# A nanobody against a Spirochaetota acylphosphatase

The starting design was a 123-residue nanobody that sat against a strand and a neighbouring helix of an acylphosphatase from Spirochaetota.

Target sequence: MISRLYNFRGYVQNVGFRSFVRNIVTQYGITGWVQNMSDGSVSALFEGEKSNIDNAIAKIVNGNGIVEVTDFVVVEEKYLQQRCFKSFFIKF

Starting nanobody: QVQLVESGGGLAQAGGSLRLSCAASGRSISDFTMAWFRQPPGKEREFVAAGIFSLDFTYYADSVKGRFTISRDNAKNTVYLQMNSLKPEDTAVYYCAASDGYRVSRRGNAKYWGQGTQVTVSS

Predicted complex (target, then binder):
């Protein structure tokens, strides 16, 4: 099980992106958080199985016709023996 | 300084396969996010696939997912694109690209680019 910190850029603030991310990742058993950043980007921490995180990222980056991710960065990845978060939440 | 040289393009029949190669020189491909883009005739360049191989992470455009596979050979400092179940709409010039760090950009603003290799798929 891993933890990955992502930073997303594009049309990702004030377009329902954080809720879009939460709805996707919870279907893949991912815990962690998503947060708007002051520079207009969105950061998210994903805890879960690598294959589930990879599948969720594919759906997130594909968008929904309103949300548009133009690029993303894997800021950090680490191995987890157990989760740090009980759910996936929007962090302010 | 990185130089990228694509090869392996050519003519294929629909349903066929090709493998593209991207030989890198100057620096290790493990230092980069490696990507493939393509430019169909008369259209803008579009994203195909990316790999952050040090993280065992790959990402594909929906139009090629399940048909194309990005991979690497670190010893040869080479990235590959295995293209199976080819369709006429896969006809394009294919470009290898490299970006510093762990960044995937779908807009094609990578730092280093190859000169491209032509793939033509006939019906």
């Amino acid at each position: 099980m891993i933890s990955r910190l992502y930073n997303f850029r594009g049309y990702v603030q004030n377009v329902g992106f954080r809720s879009f991310v939460r709805n996707i990742v919870t279907q893949y058993g991912i815990t962690g958080w998503v947060q708007n950043m002051s520079d207009g980007s969105v950061s998210a921490l994903f805890e879960g199985e690598k294959s589930n995180i990879d599948n969720a990222i594919a759906k997130i980056v594909n968008g929904n016709g309103i949300v548009e991710v133009t690029d993303f960065v894997v800021v950090e990845e680490k191995y987890l023996q157990q989760r740090c978060f009980k759910s996936f939440f929007i962090k302010f | 300084q990185v130089q990228l040289v694509e090869s392996g393009g050519g003519l294929a029949q629909a349903g066929g396969s090709l493998r593209l190669s991207c030989a890198a020189s100057g620096r290790s491909i493990s230092d980069f996010t490696m990507a493939w883009f393509r430019q169909p005739p008369g259209k803008e360049r579009e994203f195909v696939a990316a790999g952050i191989f040090s993280l065992d992470f790959t990402y594909y455009a929906d139009s090629v997912k399940g048909r194309f596979t990005i991979s690497r050979d670190n010893a040869k400092n080479t990235v590959y694109l295995q293209m199976n179940s080819l369709k006429p709409e896969d006809t394009a010039v294919y470009y290898c690209a490299a970006s510093d760090g762990y960044r995937v950009s779908r807009r094609g603003n990578a730092k280093y680019w190859g000169q491209g290799t032509q793939v033509t798929v006939s019906s």

Residues are numbered sequentially along each chain, without an antibody numbering scheme. Every structure and outcome here was computed by a prediction model, and none was measured in a lab.

The nanobody's CDR3 loop ran alongside the target like an extra strand, with Tyr102, Val104 and Arg106 making backbone hydrogen bonds to the target's Val74, Phe72 and Thr70, respectively. Between them, Arg103 rested on target Val73, while Arg107 reached target Glu68. CDR2 covered the adjoining surface: Leu55 lay on target Val74, Asp56 on Lys50, Phe57 on Asp54, Ile57 and Phe72, and Tyr59 on Ala58 and Val61.

Each variant was made from the reference, the best design up to that point, and compared with it. Replacements always refer to the nanobody.

## S105P

S105P underperformed the starting design in silico, and no reliable pose emerged. Ser105, in CDR3, had only grazed target Thr70 and Asp71, so lost contacts explain little. Proline may have distorted the stretch that paired with the target strand.

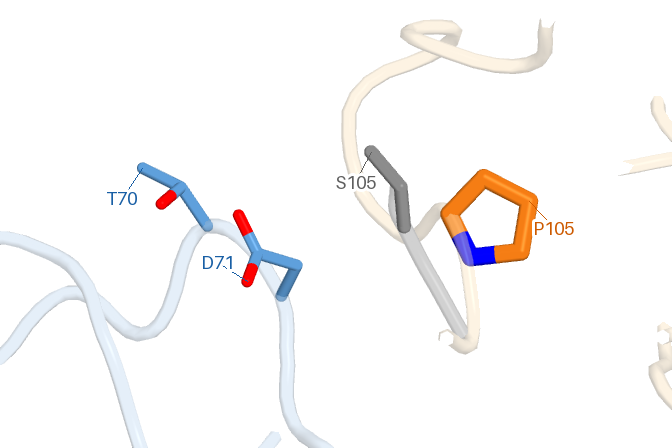
S105P beside target Thr70 and Asp71, with the old side chain in gray, the new one in orange and target residues in blue. Each close-up shows one of several predicted models, with close polar atoms joined by dashes; the text goes by what most predictions agree on, which may be fewer bonds.

## L55G

The L55G variant also underperformed. Leu55 in CDR2 had packed against target Val74, and with glycine the model could not place the nanobody confidently. Removing the side chain probably took away useful hydrophobic cover for that valine.

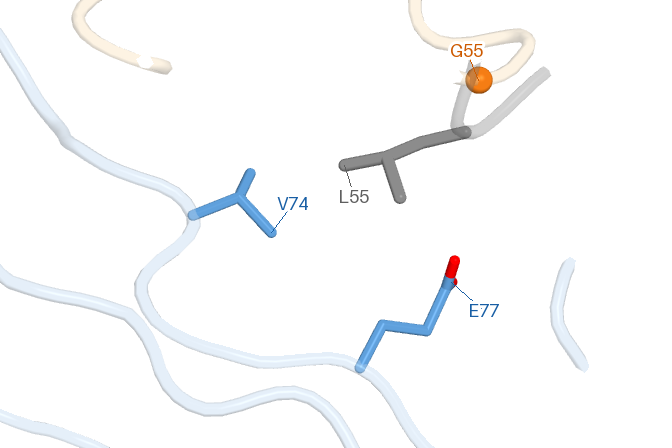
L55G near target Val74 and Glu77.

## Y59A

With Y59A, the design underperformed in silico. The CDR2 tyrosine had rested on Ala58 and Val61 of the target helix, whereas the alanine variant had no dependable pose. A methyl group was presumably too short to span that gap.

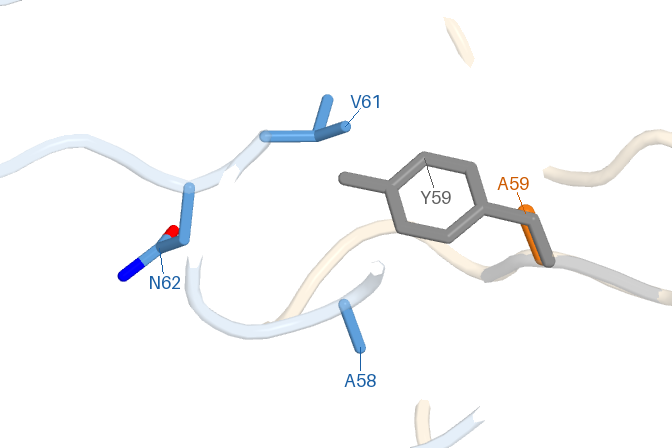
Y59A laid onto the earlier design's pose, with target Ala58, Val61 and Asn62.

## S105A

S105A underperformed as well, again leaving the pose uncertain. Alanine lacks proline's backbone constraints, so rigidity could not account for both results. Both replacements removed the serine hydroxyl, which may have supported the loop, though its faint contact with target Thr70 and Asp71 did not establish this.

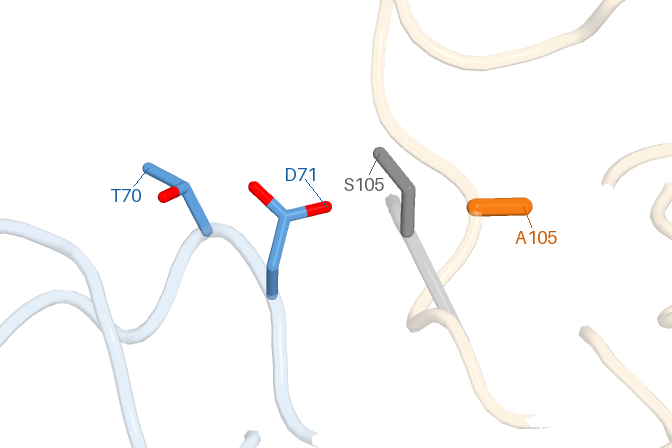
S105A beside target Thr70 and Asp71.

## F57M

F57M performed about as well as the reference and was not kept. The CDR2 phenylalanine had packed on target Asp54, Ile57 and Phe72, while methionine turned to Arg4 and Val74. The nanobody's Arg106 also lost its hydrogen bond to the backbone of target Val61. A flexible hydrophobic chain apparently found an equivalent resting place.

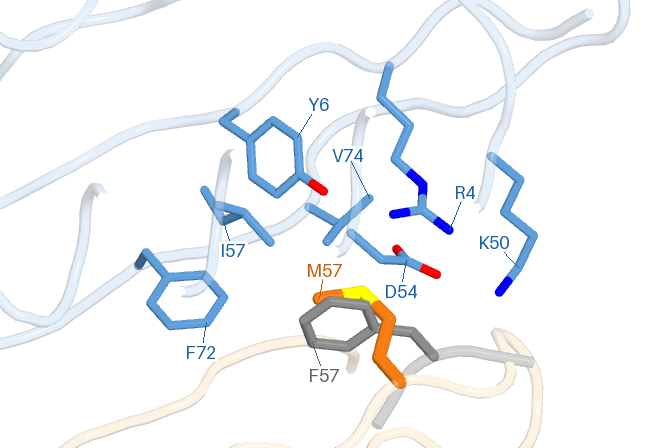
F57M among target residues including Arg4, Asp54, Ile57, Phe72 and Val74.

## L55E

L55E underperformed by a wide margin. Where leucine had covered target Val74, glutamate gave no trustworthy pose. A carboxylate is a poor partner for a nonpolar side chain, and repulsion from nearby target Glu77 may have added to the cost.

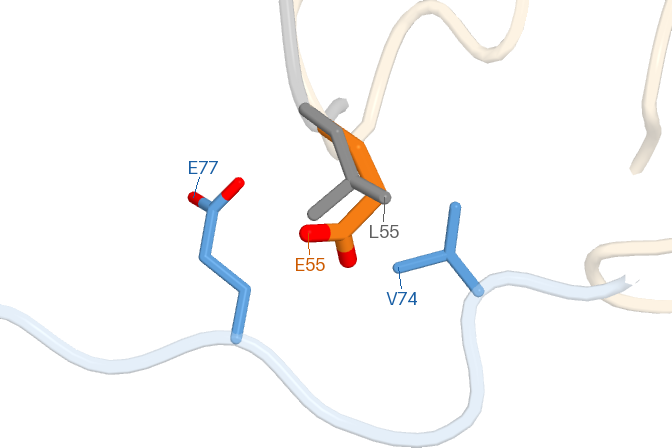
L55E laid onto the earlier design's pose, with target Val74 and Glu77.

## Y102P

Y102P left performance essentially unchanged and was set aside. Like tyrosine, proline packed on target Val74 and made a backbone hydrogen bond with it. Proline has no amide hydrogen to donate, but its carbonyl can still accept one. This CDR3 position seemed to need its backbone more than its aromatic ring.

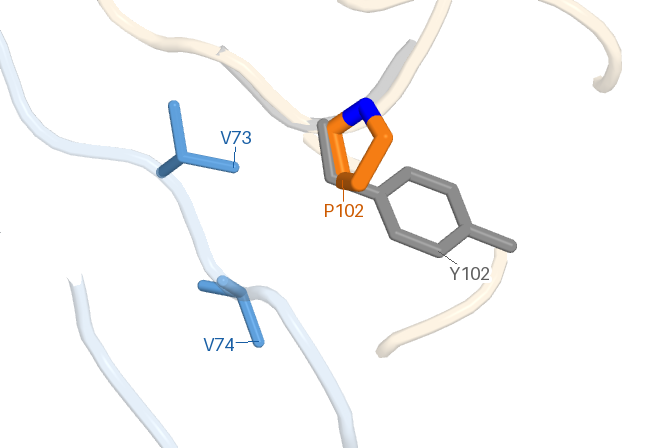
Y102P beside target Val73 and Val74.

## R106Y

The reference outperformed R106Y in silico. Arg106 had paired with the backbone of target Thr70, packed on Val61 and hydrogen-bonded to that valine's backbone. With tyrosine, the model settled on no convincing pose. A stiff ring may have fitted poorly where a long, flexible chain had reached from strand to helix.

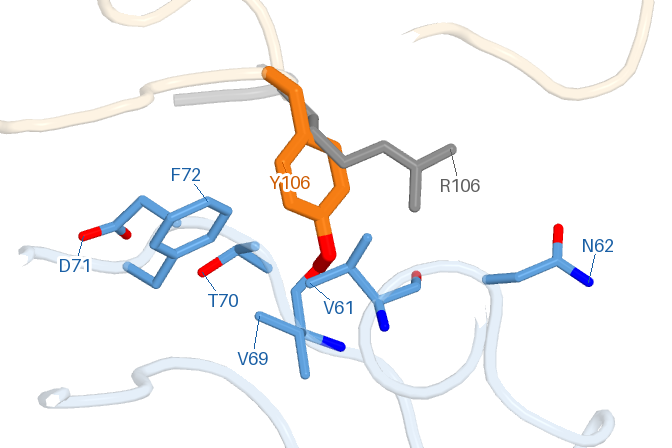
R106Y with target residues including Val61, Asn62, Thr70 and Phe72.

## R107S

R107S came out level with the reference and was not adopted. The CDR3 arginine had formed a salt bridge with target Glu68 and packed on Thr70, while serine only brushed Thr70 and Asp71. The bridge appeared dispensable, as charge pairs often are when water competes for both partners.

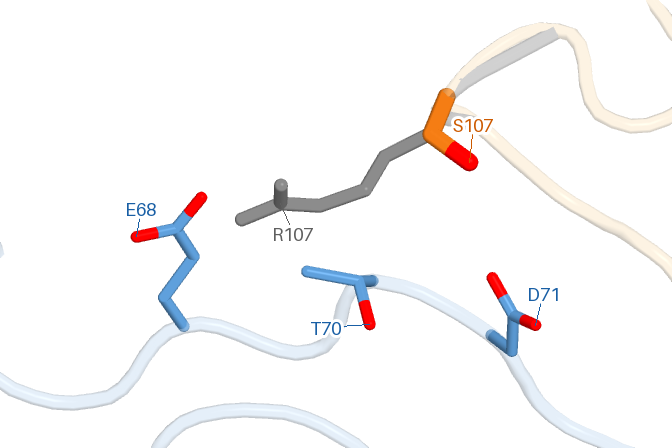
R107S near target Glu68, Thr70 and Asp71.

## D56Q

D56Q made no appreciable difference, so aspartate stayed. Glutamine kept the hydrogen bond between this CDR2 position's backbone and target Lys50, but no longer packed on the lysine. The negative charge seemed to contribute little, despite its positive neighbour.

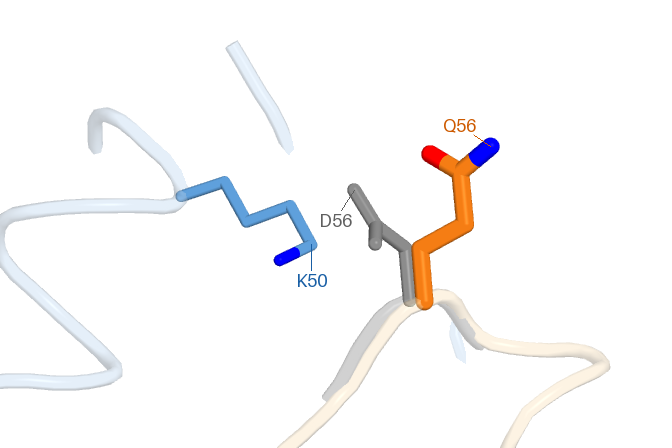
D56Q beside target Lys50.

## S54R

S54R outperformed the starting design in silico and became the reference. Neither serine nor arginine held a steady contact with the target from this CDR2 position, so the contacts did not explain the gain. An effect on loop shape or overall charge was possible.

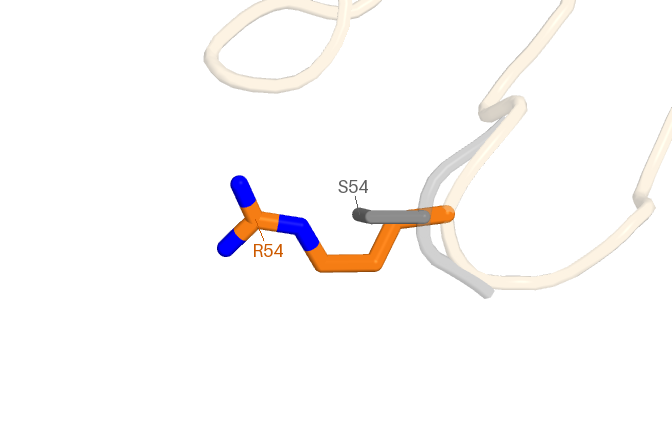
S54R, with no target residue close enough to be drawn.

## F57L and Y102N

Together, F57L and Y102N outperformed the reference, and both were carried forward. In CDR2, Leu57 packed on target Arg4, giving up the phenylalanine's contacts with Asp54, Ile57 and Phe72. In CDR3, Asn102 retained the packing and backbone pairing with target Val74 and added a side-chain hydrogen bond to its backbone.

Elsewhere, the nanobody's Tyr59 shifted from target Ala58 and Val61 onto Phe72, and Asp56 lost its backbone bond to target Lys50. Asparagine's short amide is well suited to bonding with an exposed strand edge, and the smaller leucine may have made room for Tyr59. Neither replacement was tested alone, so the credit could not be divided.

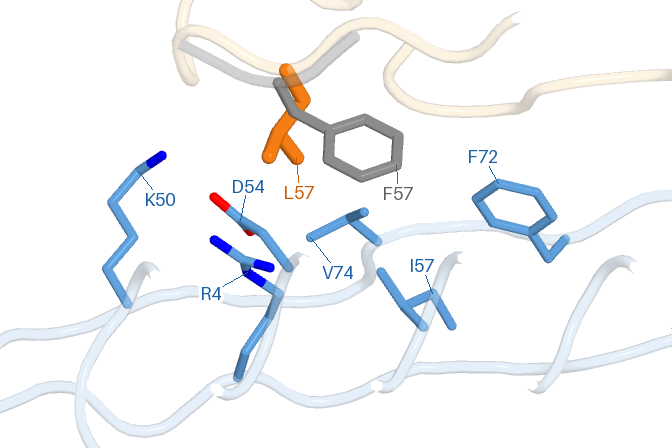
F57L among target residues including Arg4, Asp54, Ile57 and Phe72.

## V104F

V104F fell far short of the reference in silico. Phenylalanine preserved the valine's backbone pairing and packing with target Phe72, but the surroundings changed. The nanobody's Ile52 gained contact with Phe72, and its Ser105 and Arg107 engaged target Asp71. Meanwhile, Arg103 left both its salt bridge with Asp71 and its position near the like-charged target Arg9, and Asn102 stopped packing on target Val74. The larger ring probably disturbed the fit along the strand.

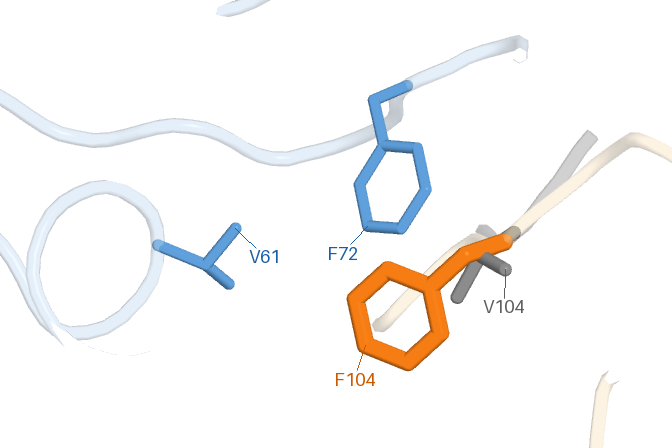
V104F beside target Val61 and Phe72.

## L55Y

The L55Y variant matched the reference without displacing it. Leucine was by then packing on target Val74 and Glu77, and tyrosine did the same. Its ring offered a broad nonpolar surface, which glycine and glutamate had lacked, and that was apparently enough.

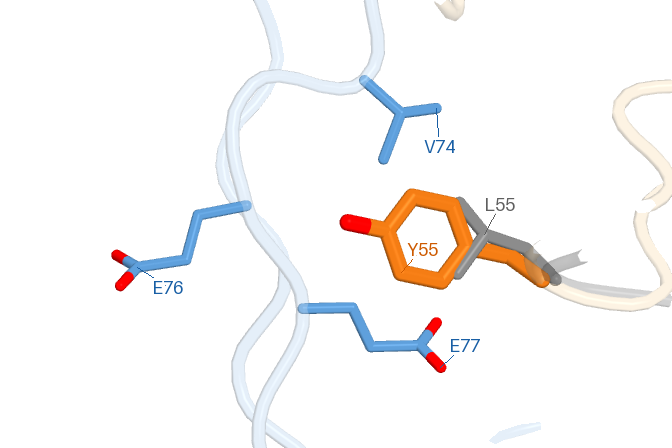
L55Y near target Val74, Glu76 and Glu77.

## G108P

With G108P, the design outperformed the reference and took its place. Neither residue touched the target steadily, and neighbouring Arg107 lost its salt bridge to target Glu68, so the contacts offered no explanation. Exchanging flexible glycine for proline may have held CDR3 in a shape suited to strand pairing.

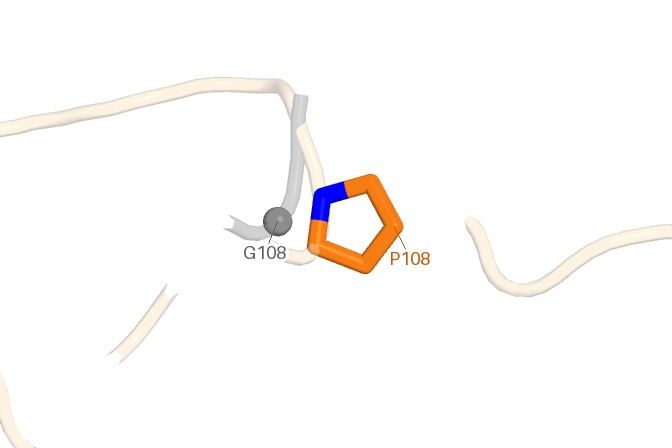
G108P, with no target residue near enough to be shown.

## V104F

On the reference containing Pro108, V104F again underperformed heavily. The ring kept the valine's contacts with target Phe72 and also reached Val61, while Arg106 gained a hydrogen bond to that target valine's backbone. As before, the nanobody's Ile52 met Phe72 and Asn102 lost its packing on Val74. The repeated pattern suggested that extra bulk here unsettled the interface, even as it added contacts.

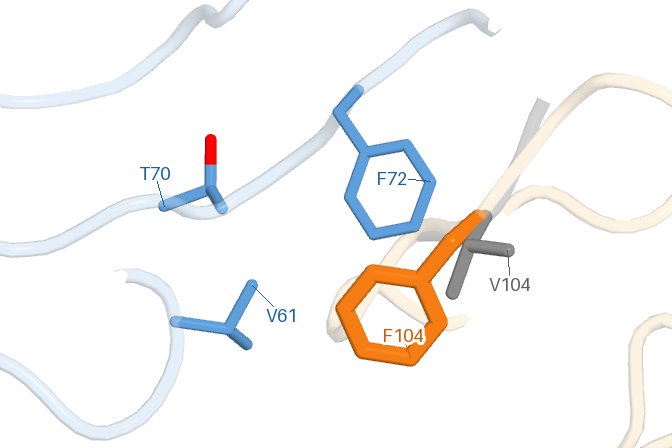
V104F with target Val61, Thr70 and Phe72.

## Y59F

Y59F underperformed in silico. Tyrosine had packed on target Ile57 and Phe72, and phenylalanine kept both while adding Val61. The nanobody's Leu57 also gained contact with target Asp54, and Arg106 bonded to the backbone of Val61. These contacts did not explain the decline. Since alanine had also done worse, the hydroxyl may have mattered, although no hydrogen bond from it to the target was seen.

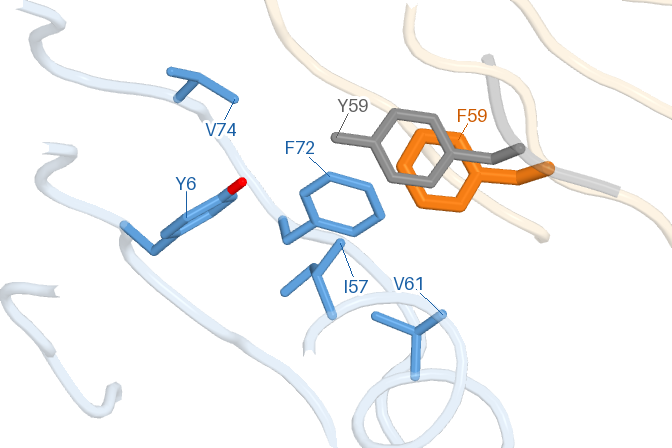
Y59F among target Tyr6, Ile57, Val61, Phe72 and Val74.

## L55N

The reference outperformed L55N by a large margin. Asparagine gave up the leucine's packing on target Val74 and scarcely reached Glu77. Because it is neutral, charge repulsion could not be the whole story at this position. Poor hydrophobic cover of Val74 fitted the glycine, glutamate and asparagine results alike, as well as the tolerance of tyrosine.

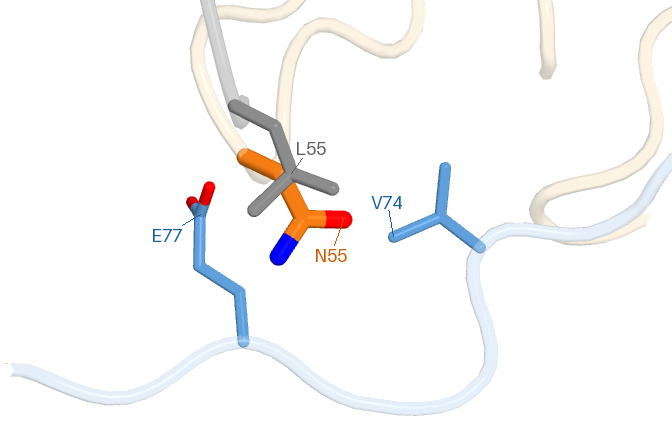
L55N near target Val74 and Glu77.

## D56N

D56N performed on a par with the reference and was not retained. Asp56 had regained its backbone hydrogen bond to target Lys50 in this reference, whereas asparagine made only glancing contact. Together with the glutamine result, this suggested that neither the charge nor the bond was essential.

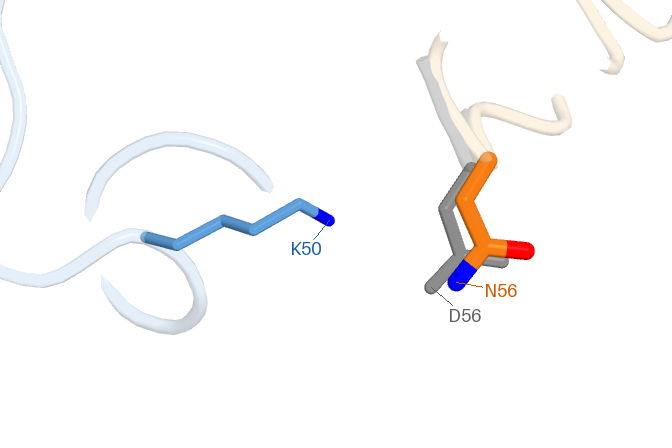
D56N beside target Lys50.

## The final design

The best design carried S54R, F57L, Y102N and G108P. It far outperformed the start in silico, although confidence in its predicted interface was only moderate.

Final nanobody: QVQLVESGGGLAQAGGSLRLSCAASGRSISDFTMAWFRQPPGKEREFVAAGIFRLDLTYYADSVKGRFTISRDNAKNTVYLQMNSLKPEDTAVYYCAASDGNRVSRRPNAKYWGQGTQVTVSS

CDR3 still paired with target Val74, Phe72 and Thr70. Arg103 packed on target Val73 and formed a salt bridge with Asp71, but sat close to the positively charged Arg9. In CDR2, Leu55 covered target Val74, Asp56 bonded to Lys50, Leu57 rested on Arg4, and Tyr59 packed on Ile57 and Phe72. The nanobody's framework residue Asp62 made a hydrogen bond to target Asn62.

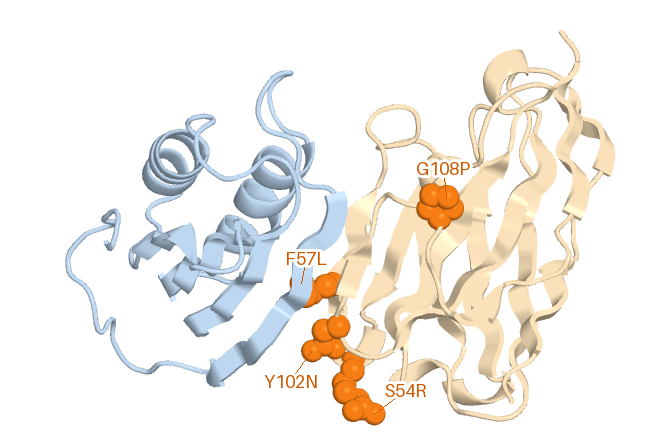
The whole final complex, with the target in pale blue, the nanobody in pale orange and side chains that differ from the start as orange spheres.

## What this target wants from a binder

The predictions favor a binder that pairs its backbone with the target strand from Thr70 to Val74, here through nanobody positions 102, 104 and 106. They favor compact valine over phenylalanine at 104, serine over alanine or proline at 105, and arginine over tyrosine at 106. Position 102 tolerated different side chains, and asparagine was part of an improvement alongside leucine at 57.

Beside that strand, the predictions favor a sizeable hydrophobic side chain at nanobody position 55, leucine or tyrosine, to cover target Val74. Glycine and the polar glutamate and asparagine are best avoided there. Tyrosine was preferred at 59, facing target Ile57 and Phe72, while 57 accepted several nonpolar residues.

Charge pairing with target Lys50 and Glu68 appeared optional. Arginine at nanobody position 54 and proline at 108 were favored without any steady target contact, whereas the extra contacts of phenylalanine at 59 or 104 came with poorer results. On this surface, the predictions favor preserving the strand pairing and its hydrophobic cover over simply adding contacts.